Side-chain requirements of a minibinder against a Prolixibacteraceae DUF4251 protein

The target is a DUF4251 domain-containing protein from Prolixibacteraceae. Its site is a face of β-strands bordered by loops and helical segments. Every complex described here is a model, and every outcome is a prediction rather than a measurement.

Target sequence: MKTIFFLLIVFFTTVTLTNAQTQEKKSRKEIRAERQTEKMKEIKNILKEKDFVFRPTHAMPMGGGSIYLNYSFDLKIKGDTIDSYLPFYGRAYHVDYGGRNSAFDFTELAEEYKMEKDENGYVVDFDVKKGMDNISFTFKISEQGYATLNVISTNRQAISFYGRIEAPEEE

Starting binder, 82 residues: DEPYFDIDVALFDKNMKAIAMAVLDVKESELEDSIEKVKKAFRKIVDKNPDKELYAYATAIEDGEDPPKKLVYMSKEGTTDN

The target's strands present Tyr146, Thr148, Tyr162 and Met60, with Lys140, Ser142, Asn150 and Arg164 nearby, while a helix supplies Arg28 and Arg32. The binder meets this surface with four strands and their loops. Each mutant is made from, and compared with, the best design so far, termed the template. Swaps always refer to binder residues.

(1) The first mutant is p.Phe5Leu + p.Thr59Lys + p.Glu65Phe. Binder Thr59, in strand 3, hydrogen-bonds to target Tyr162, while the backbones of binder Phe5 and Glu65 bond to target Arg32 and Arg164, respectively. Carrying these swaps, the binder is predicted to attach far less firmly, and the template stands. No reliable pose emerges. Lysine may fit poorly where a small hydroxyl side chain meets the tyrosine, but no swap can be singled out.

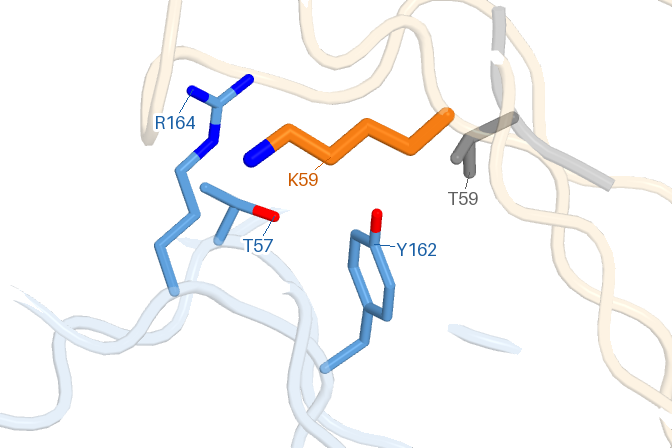
The p.Thr59Lys swap, laid onto the template's pose near target Tyr162 and Arg164, with the old side chain gray, the new one orange and target residues blue. In every panel, a dashed line is a polar contact in that particular model; the description keeps to bonds found in a majority of the models.

(2) The swap p.Asn15Leu alters a loop residue that only grazes target Met62, Asn150 and Ala158. In terms of predicted binding, it is a large step backward and is not kept. The binder can no longer be placed with confidence. Such faint contacts do not explain the loss; the asparagine may instead help shape its own loop.

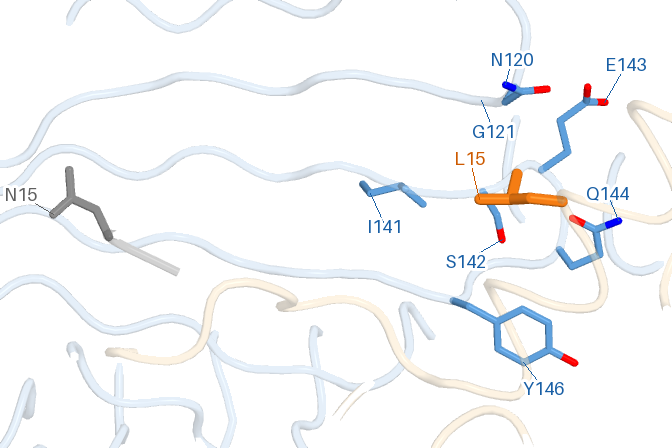
The p.Asn15Leu swap, laid onto the template's pose, with target Asn120, Ile141, Ser142 and Tyr146.

(3) In p.Asp1Glu + p.Phe5Ile + p.Lys17Leu, the replaced residues touch target Arg28, Arg32 and Asn150, respectively. In summary, the prediction is a severe setback, and the template is unchanged. Without a dependable pose, the cause remains open. Like the first mutant, this one removes binder Phe5, which hints at a role for that ring without isolating it.

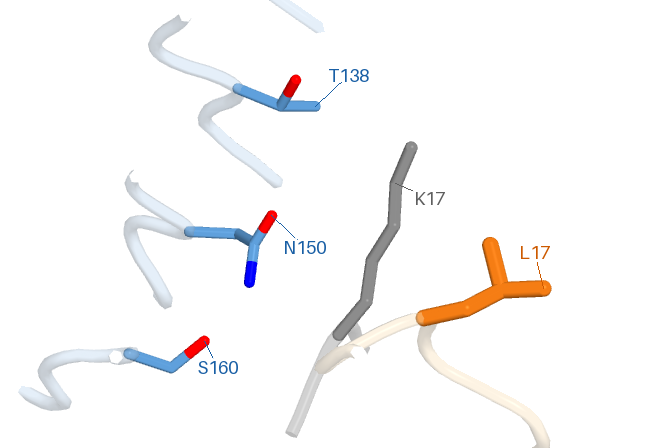
The p.Lys17Leu swap, laid onto the template's pose, with target Thr138, Asn150 and Ser160.

(4) The next mutant is p.Met16Lys + p.Lys17Gln + p.Ile61Tyr. Binder Met16, in a loop, rests against target Met60, Met62 and Gly64 and bonds through its backbone to target Ser160; binder Lys17 and Ile61 meet target Asn150 and Tyr146. This variant is expected to bind less tightly than the template and is set aside. In a shifted pose, binder Lys16 keeps target Met60 and bonds to the target Pro61 backbone, Gln17 makes little contact, and Tyr61 leans on target Arg164. A charge among methionines is a plausible cost, though the swaps cannot be separated.

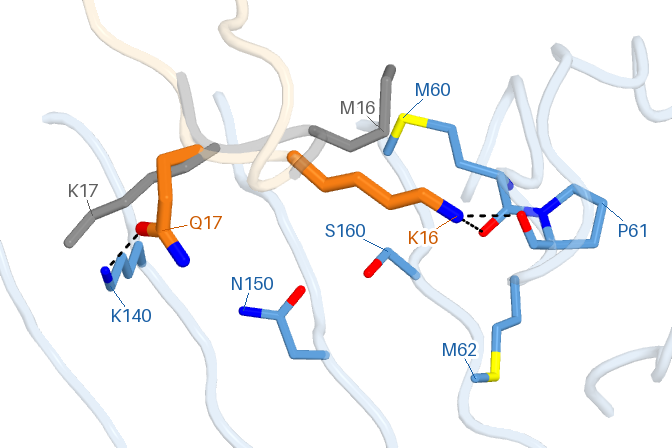
The swaps p.Met16Lys + p.Lys17Gln near target Met60, Pro61, Met62 and Asn150, with the old binder laid onto the new pose.

(5) The swap p.Asp8Phe replaces a strand 1 aspartate that lies against target Tyr146 and Tyr162 and hydrogen-bonds to the latter. Against the target, it makes for a far better predicted binder, which becomes the template. Binder Phe8 contacts both tyrosines and also target Thr148. This aromatic patch probably prefers a nonpolar ring to a carboxylate, which is costly to strip of water. The gain comes despite lost hydrogen bonds to target Tyr162 and Arg164.

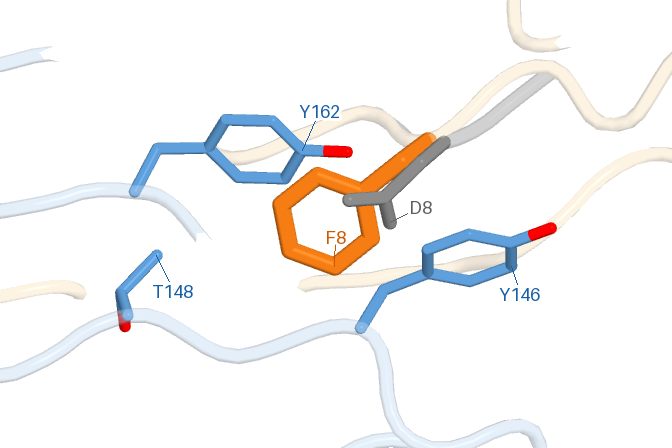
The p.Asp8Phe swap with target Tyr146, Thr148 and Tyr162.

(6) In p.Lys17Met, the outgoing loop lysine touches target Thr138 and Asn150. Per the model, binding moves neither appreciably up nor down, so lysine stays. Methionine touches the same two residues, suggesting that the positive charge contributes little here.

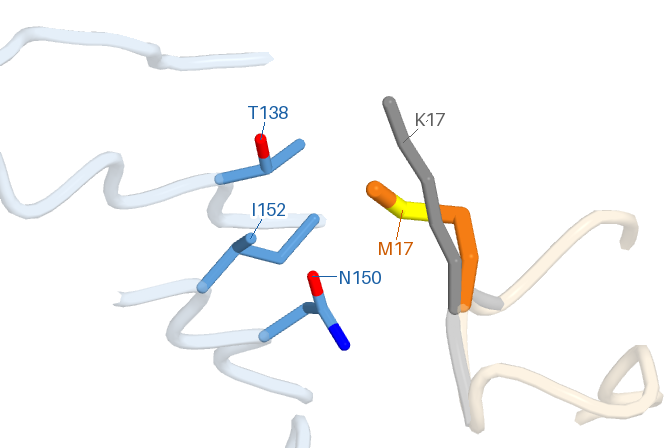
The p.Lys17Met swap with target Thr138, Asn150 and Ile152.

(7) The swap p.Gly64Ile adds a side chain to a loop glycine that just reaches target Arg164. Carrying it, the binder is expected to attach less firmly, and glycine is retained. Isoleucine meets target Lys39, Gly145, Tyr146 and Arg164, but neighboring binder Asp63 loses its salt bridge to target Arg32. The branched residue may distort the loop at a cost that the added packing does not repay.

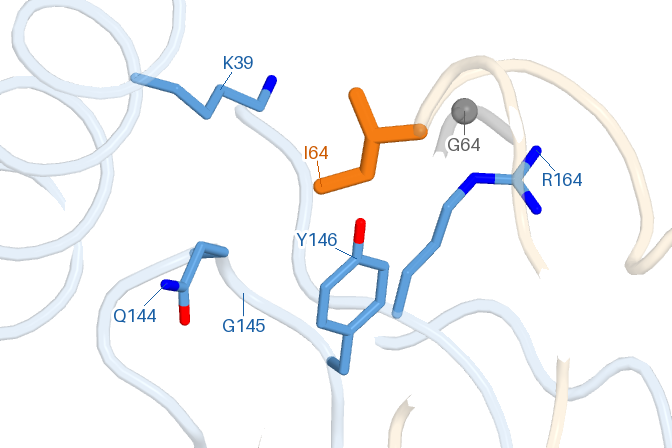
The p.Gly64Ile swap with target Lys39, Gly145, Tyr146 and Arg164.

(8) The mutant p.Lys17Val again replaces the lysine beside target Thr138 and Asn150. In terms of computed binding, it is neither a clear gain nor a loss, and the template stands. The shorter valine merely brushes target Asn150, which suggests that side-chain contact at this position is largely dispensable.

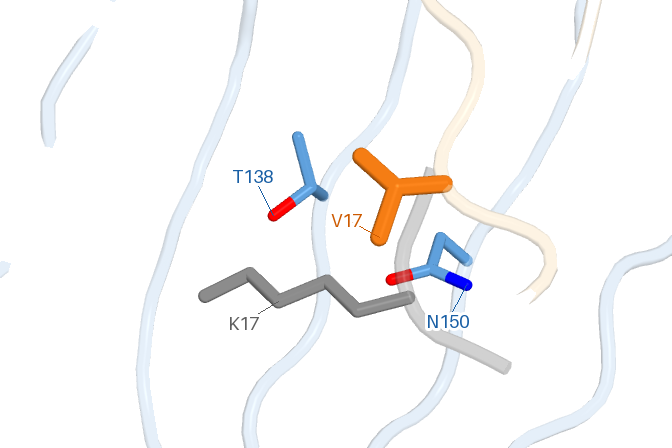
The p.Lys17Val swap with target Thr138 and Asn150.

(9) The swap p.Tyr57Leu changes a strand 3 tyrosine that, in the template, contacts target Met60 and Gly65 and hydrogen-bonds to the glycine's backbone. In summary, the prediction is an improvement, and leucine joins Phe8 in the template. Binder Leu57 lies against target Met60 and Tyr162, binder Thr59 regains its hydrogen bond to that tyrosine, and binder Tyr73 reaches the methionine. A smaller nonpolar side chain plausibly lets the two sheets fit more closely.

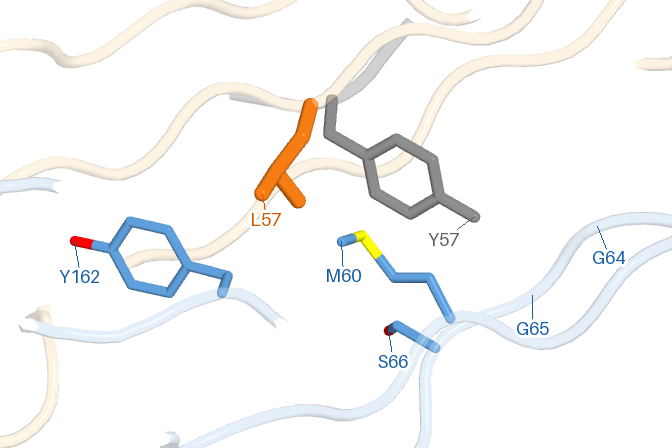
The p.Tyr57Leu swap with target Met60, Gly65 and Tyr162.

(10) In p.Met21Tyr, the outgoing strand 2 methionine touches target Asn120, Gly121, Lys140, Ile141 and Ser142. The variant is predicted to bind about as well as the template and is not adopted. Tyrosine keeps these contacts and adds hydrogen bonds to target Asp118 and the backbones of target Gly121 and Tyr122. Those bonds may simply replace bonds to water, with little net benefit.

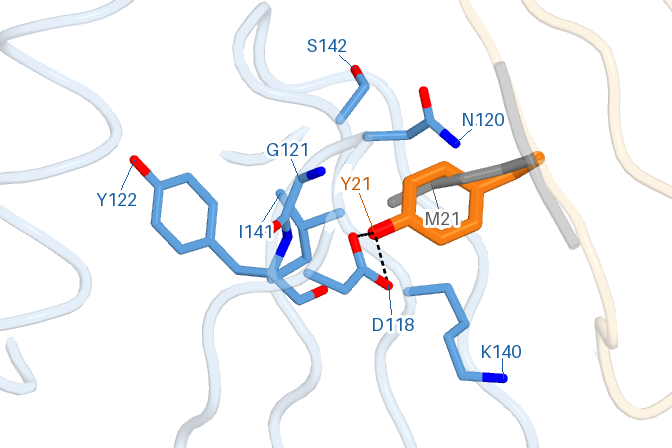
The p.Met21Tyr swap with target Asp118, Asn120, Tyr122 and Lys140.

(11) The mutant p.Met21Ile + p.Pro67Glu + p.Leu71Thr replaces the same methionine, a loop proline against target Tyr68, and a strand 4 leucine against target His58. Together the swaps make for a better predicted binder, and all three enter the template. Binder Ile21 keeps to target Lys140, Ile141 and Ser142, Glu67 hydrogen-bonds to target Tyr68, and Thr71 still meets target His58. The pose shifts, giving binder Phe8 a backbone hydrogen bond to target Tyr162 and bringing binder Ala10 against that residue. This reseating may underlie the gain, which belongs to the combination.

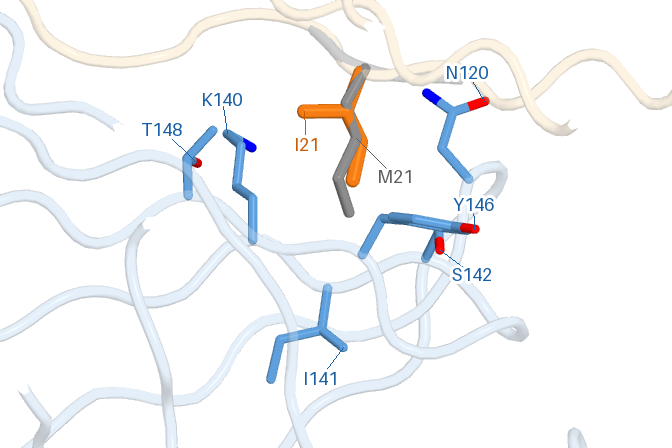
The p.Met21Ile swap near target Lys140, Ile141 and Ser142, with the old binder laid onto the new pose.

(12) The swap p.Phe8Glu replaces the ring lying against target Tyr146, Ala147 and Tyr162. Per the model, binding moves sharply downward, and phenylalanine stays. Glutamate still touches both tyrosines and adds a hydrogen bond to target Tyr162, but loses target Ala147. As with the original aspartate, one hydrogen bond apparently cannot pay for placing a carboxylate on this patch.

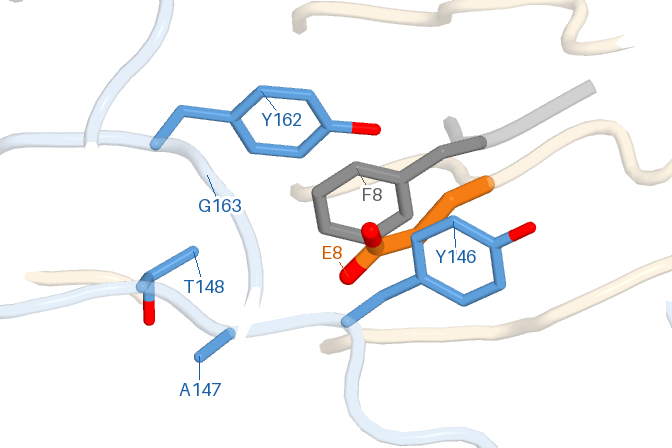
The p.Phe8Glu swap with target Tyr146, Ala147, Thr148 and Tyr162.

(13) Next comes p.Ile21Pro + p.Ala41Tyr + p.Ile61Lys. Binder Ile21 covers target Lys140 to Ser142, Ala41 in the binder's helix has no steady partner, and binder Ile61 skims target Tyr146 and Arg164. Carrying these swaps, the binder is predicted to attach less firmly, so none is kept. Proline retains only target Lys140, tyrosine reaches target Leu7 and Phe11, and lysine sits close to target Arg164. A proline-disrupted strand and repulsion between positive charges are both possible causes.

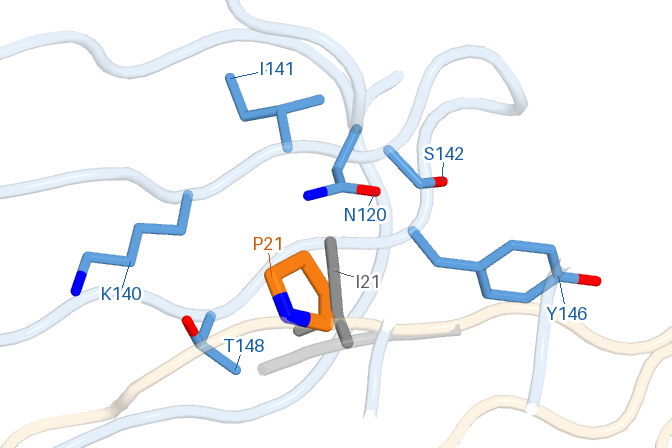
The p.Ile21Pro swap with target Lys140, Ile141 and Ser142.

(14) The mutant p.Phe12Tyr + p.Ala18Lys + p.Leu57Tyr alters residues with overlapping partners. Binder Phe12 touches target Met60, Thr148 and Ser160; binder Ala18 touches target Thr148; and binder Leu57 touches target His58, Met60 and Tyr162. In terms of predicted binding, this is a large step backward, and the template stands. No trustworthy pose is obtained. Three larger, more polar side chains may crowd the interface; since earlier templates accommodate Tyr57, that reversion alone seems an insufficient explanation.

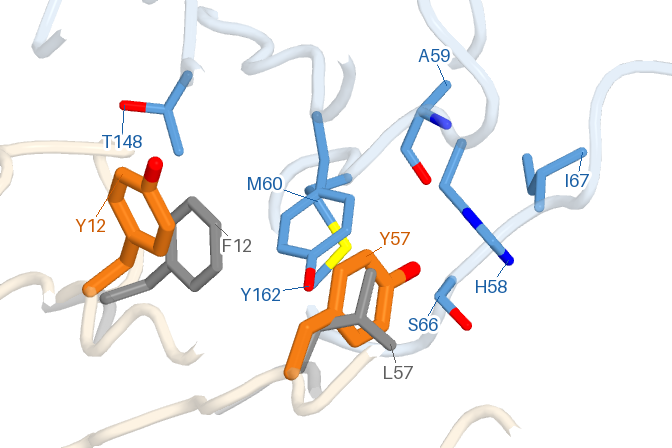
The swaps p.Phe12Tyr + p.Leu57Tyr, laid onto the template's pose, with target His58, Met60, Thr148 and Tyr162.

(15) In p.Tyr4His + p.Lys17Ile + p.Ser34Gly, the old tyrosine rests on target Arg32 and the lysine on target Asn150, while the helical serine has no lasting target contact. In summary, the prediction is a neutral change, which is not carried forward. Histidine adds a hydrogen bond to target Arg32, isoleucine additionally reaches target Ile152, and glycine remains uninvolved. These positions appear tolerant, although opposing effects could cancel.

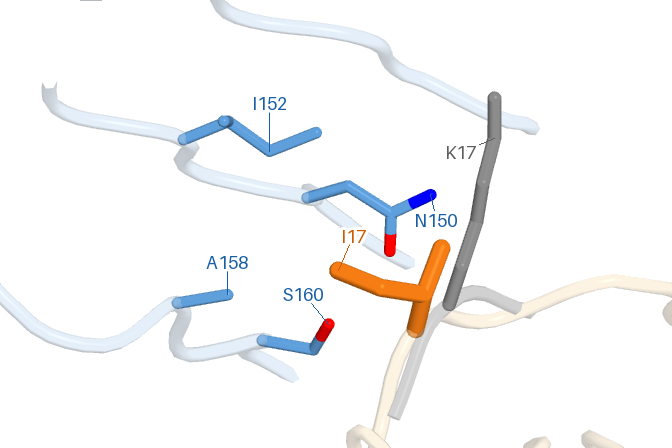
The p.Lys17Ile swap with target Asn150, Ile152, Ala158 and Ser160.

(16) The swap p.Lys37Gln changes a helical lysine in marginal contact with target Thr14. The variant is expected to bind about as well as the template, which is retained. Glutamine makes no persistent target contact, consistent with a position peripheral to the interface.

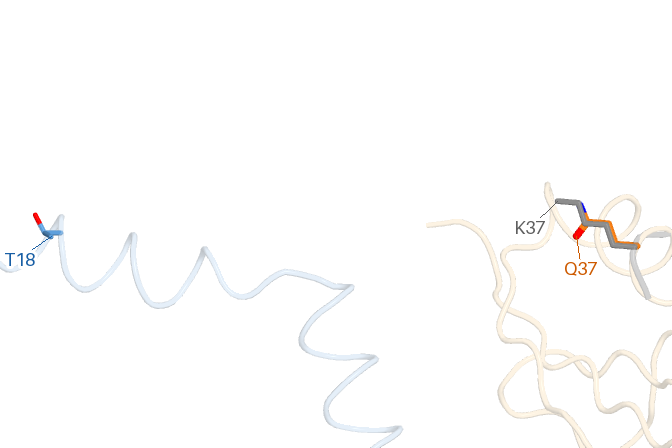
The p.Lys37Gln swap with target Thr18.

The best design overall is mutant 11, which carries p.Asp8Phe + p.Met21Ile + p.Tyr57Leu + p.Pro67Glu + p.Leu71Thr relative to the start. It is predicted to bind far better than the starting binder, through a confidently modelled interface.

Final sequence: DEPYFDIFVALFDKNMKAIAIAVLDVKESELEDSIEKVKKAFRKIVDKNPDKELYALATAIEDGEDEPKKTVYMSKEGTTDN

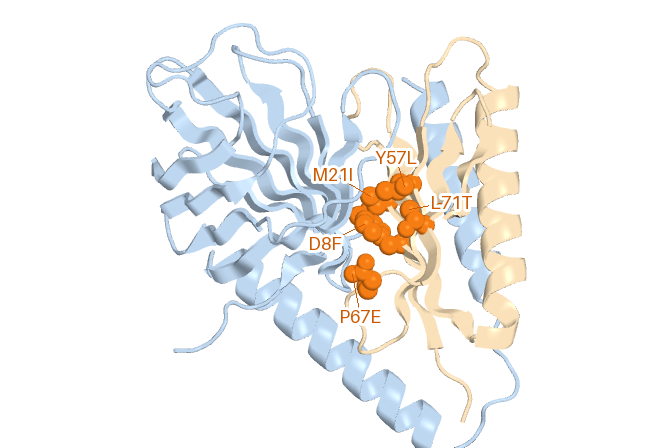
The whole final complex, with the target pale blue, the binder pale orange and the side chains that differ from the start as orange spheres.

The predictions favor a binder that lays a nonpolar sheet across target Tyr146, Thr148, Tyr162 and Met60. The clearest preferences are phenylalanine over an acid at binder position 8 and leucine over tyrosine at 57. Binder Phe12, Met16, the small Ala18 and the hydrogen-bonding Thr59 complete this center, though none is tested alone. Binder Ile21, Glu67 and Thr71 are favored as a set. At the rim, binder Asp25 and Asp63 pair with target Arg32, while binder position 17 accepts several side chains.

The predictions disfavor a carboxylate at binder position 8 and branched nonpolar replacements for the loop residues Asn15 and Gly64. Less certainly, because the evidence comes from combined swaps, they disfavor removing binder Phe5, placing tyrosine at 12 or proline at 21, and introducing lysine at 16, 18, 59 or 61. Matching the chemistry of the central patch does more for predicted binding than adding contacts around its edge.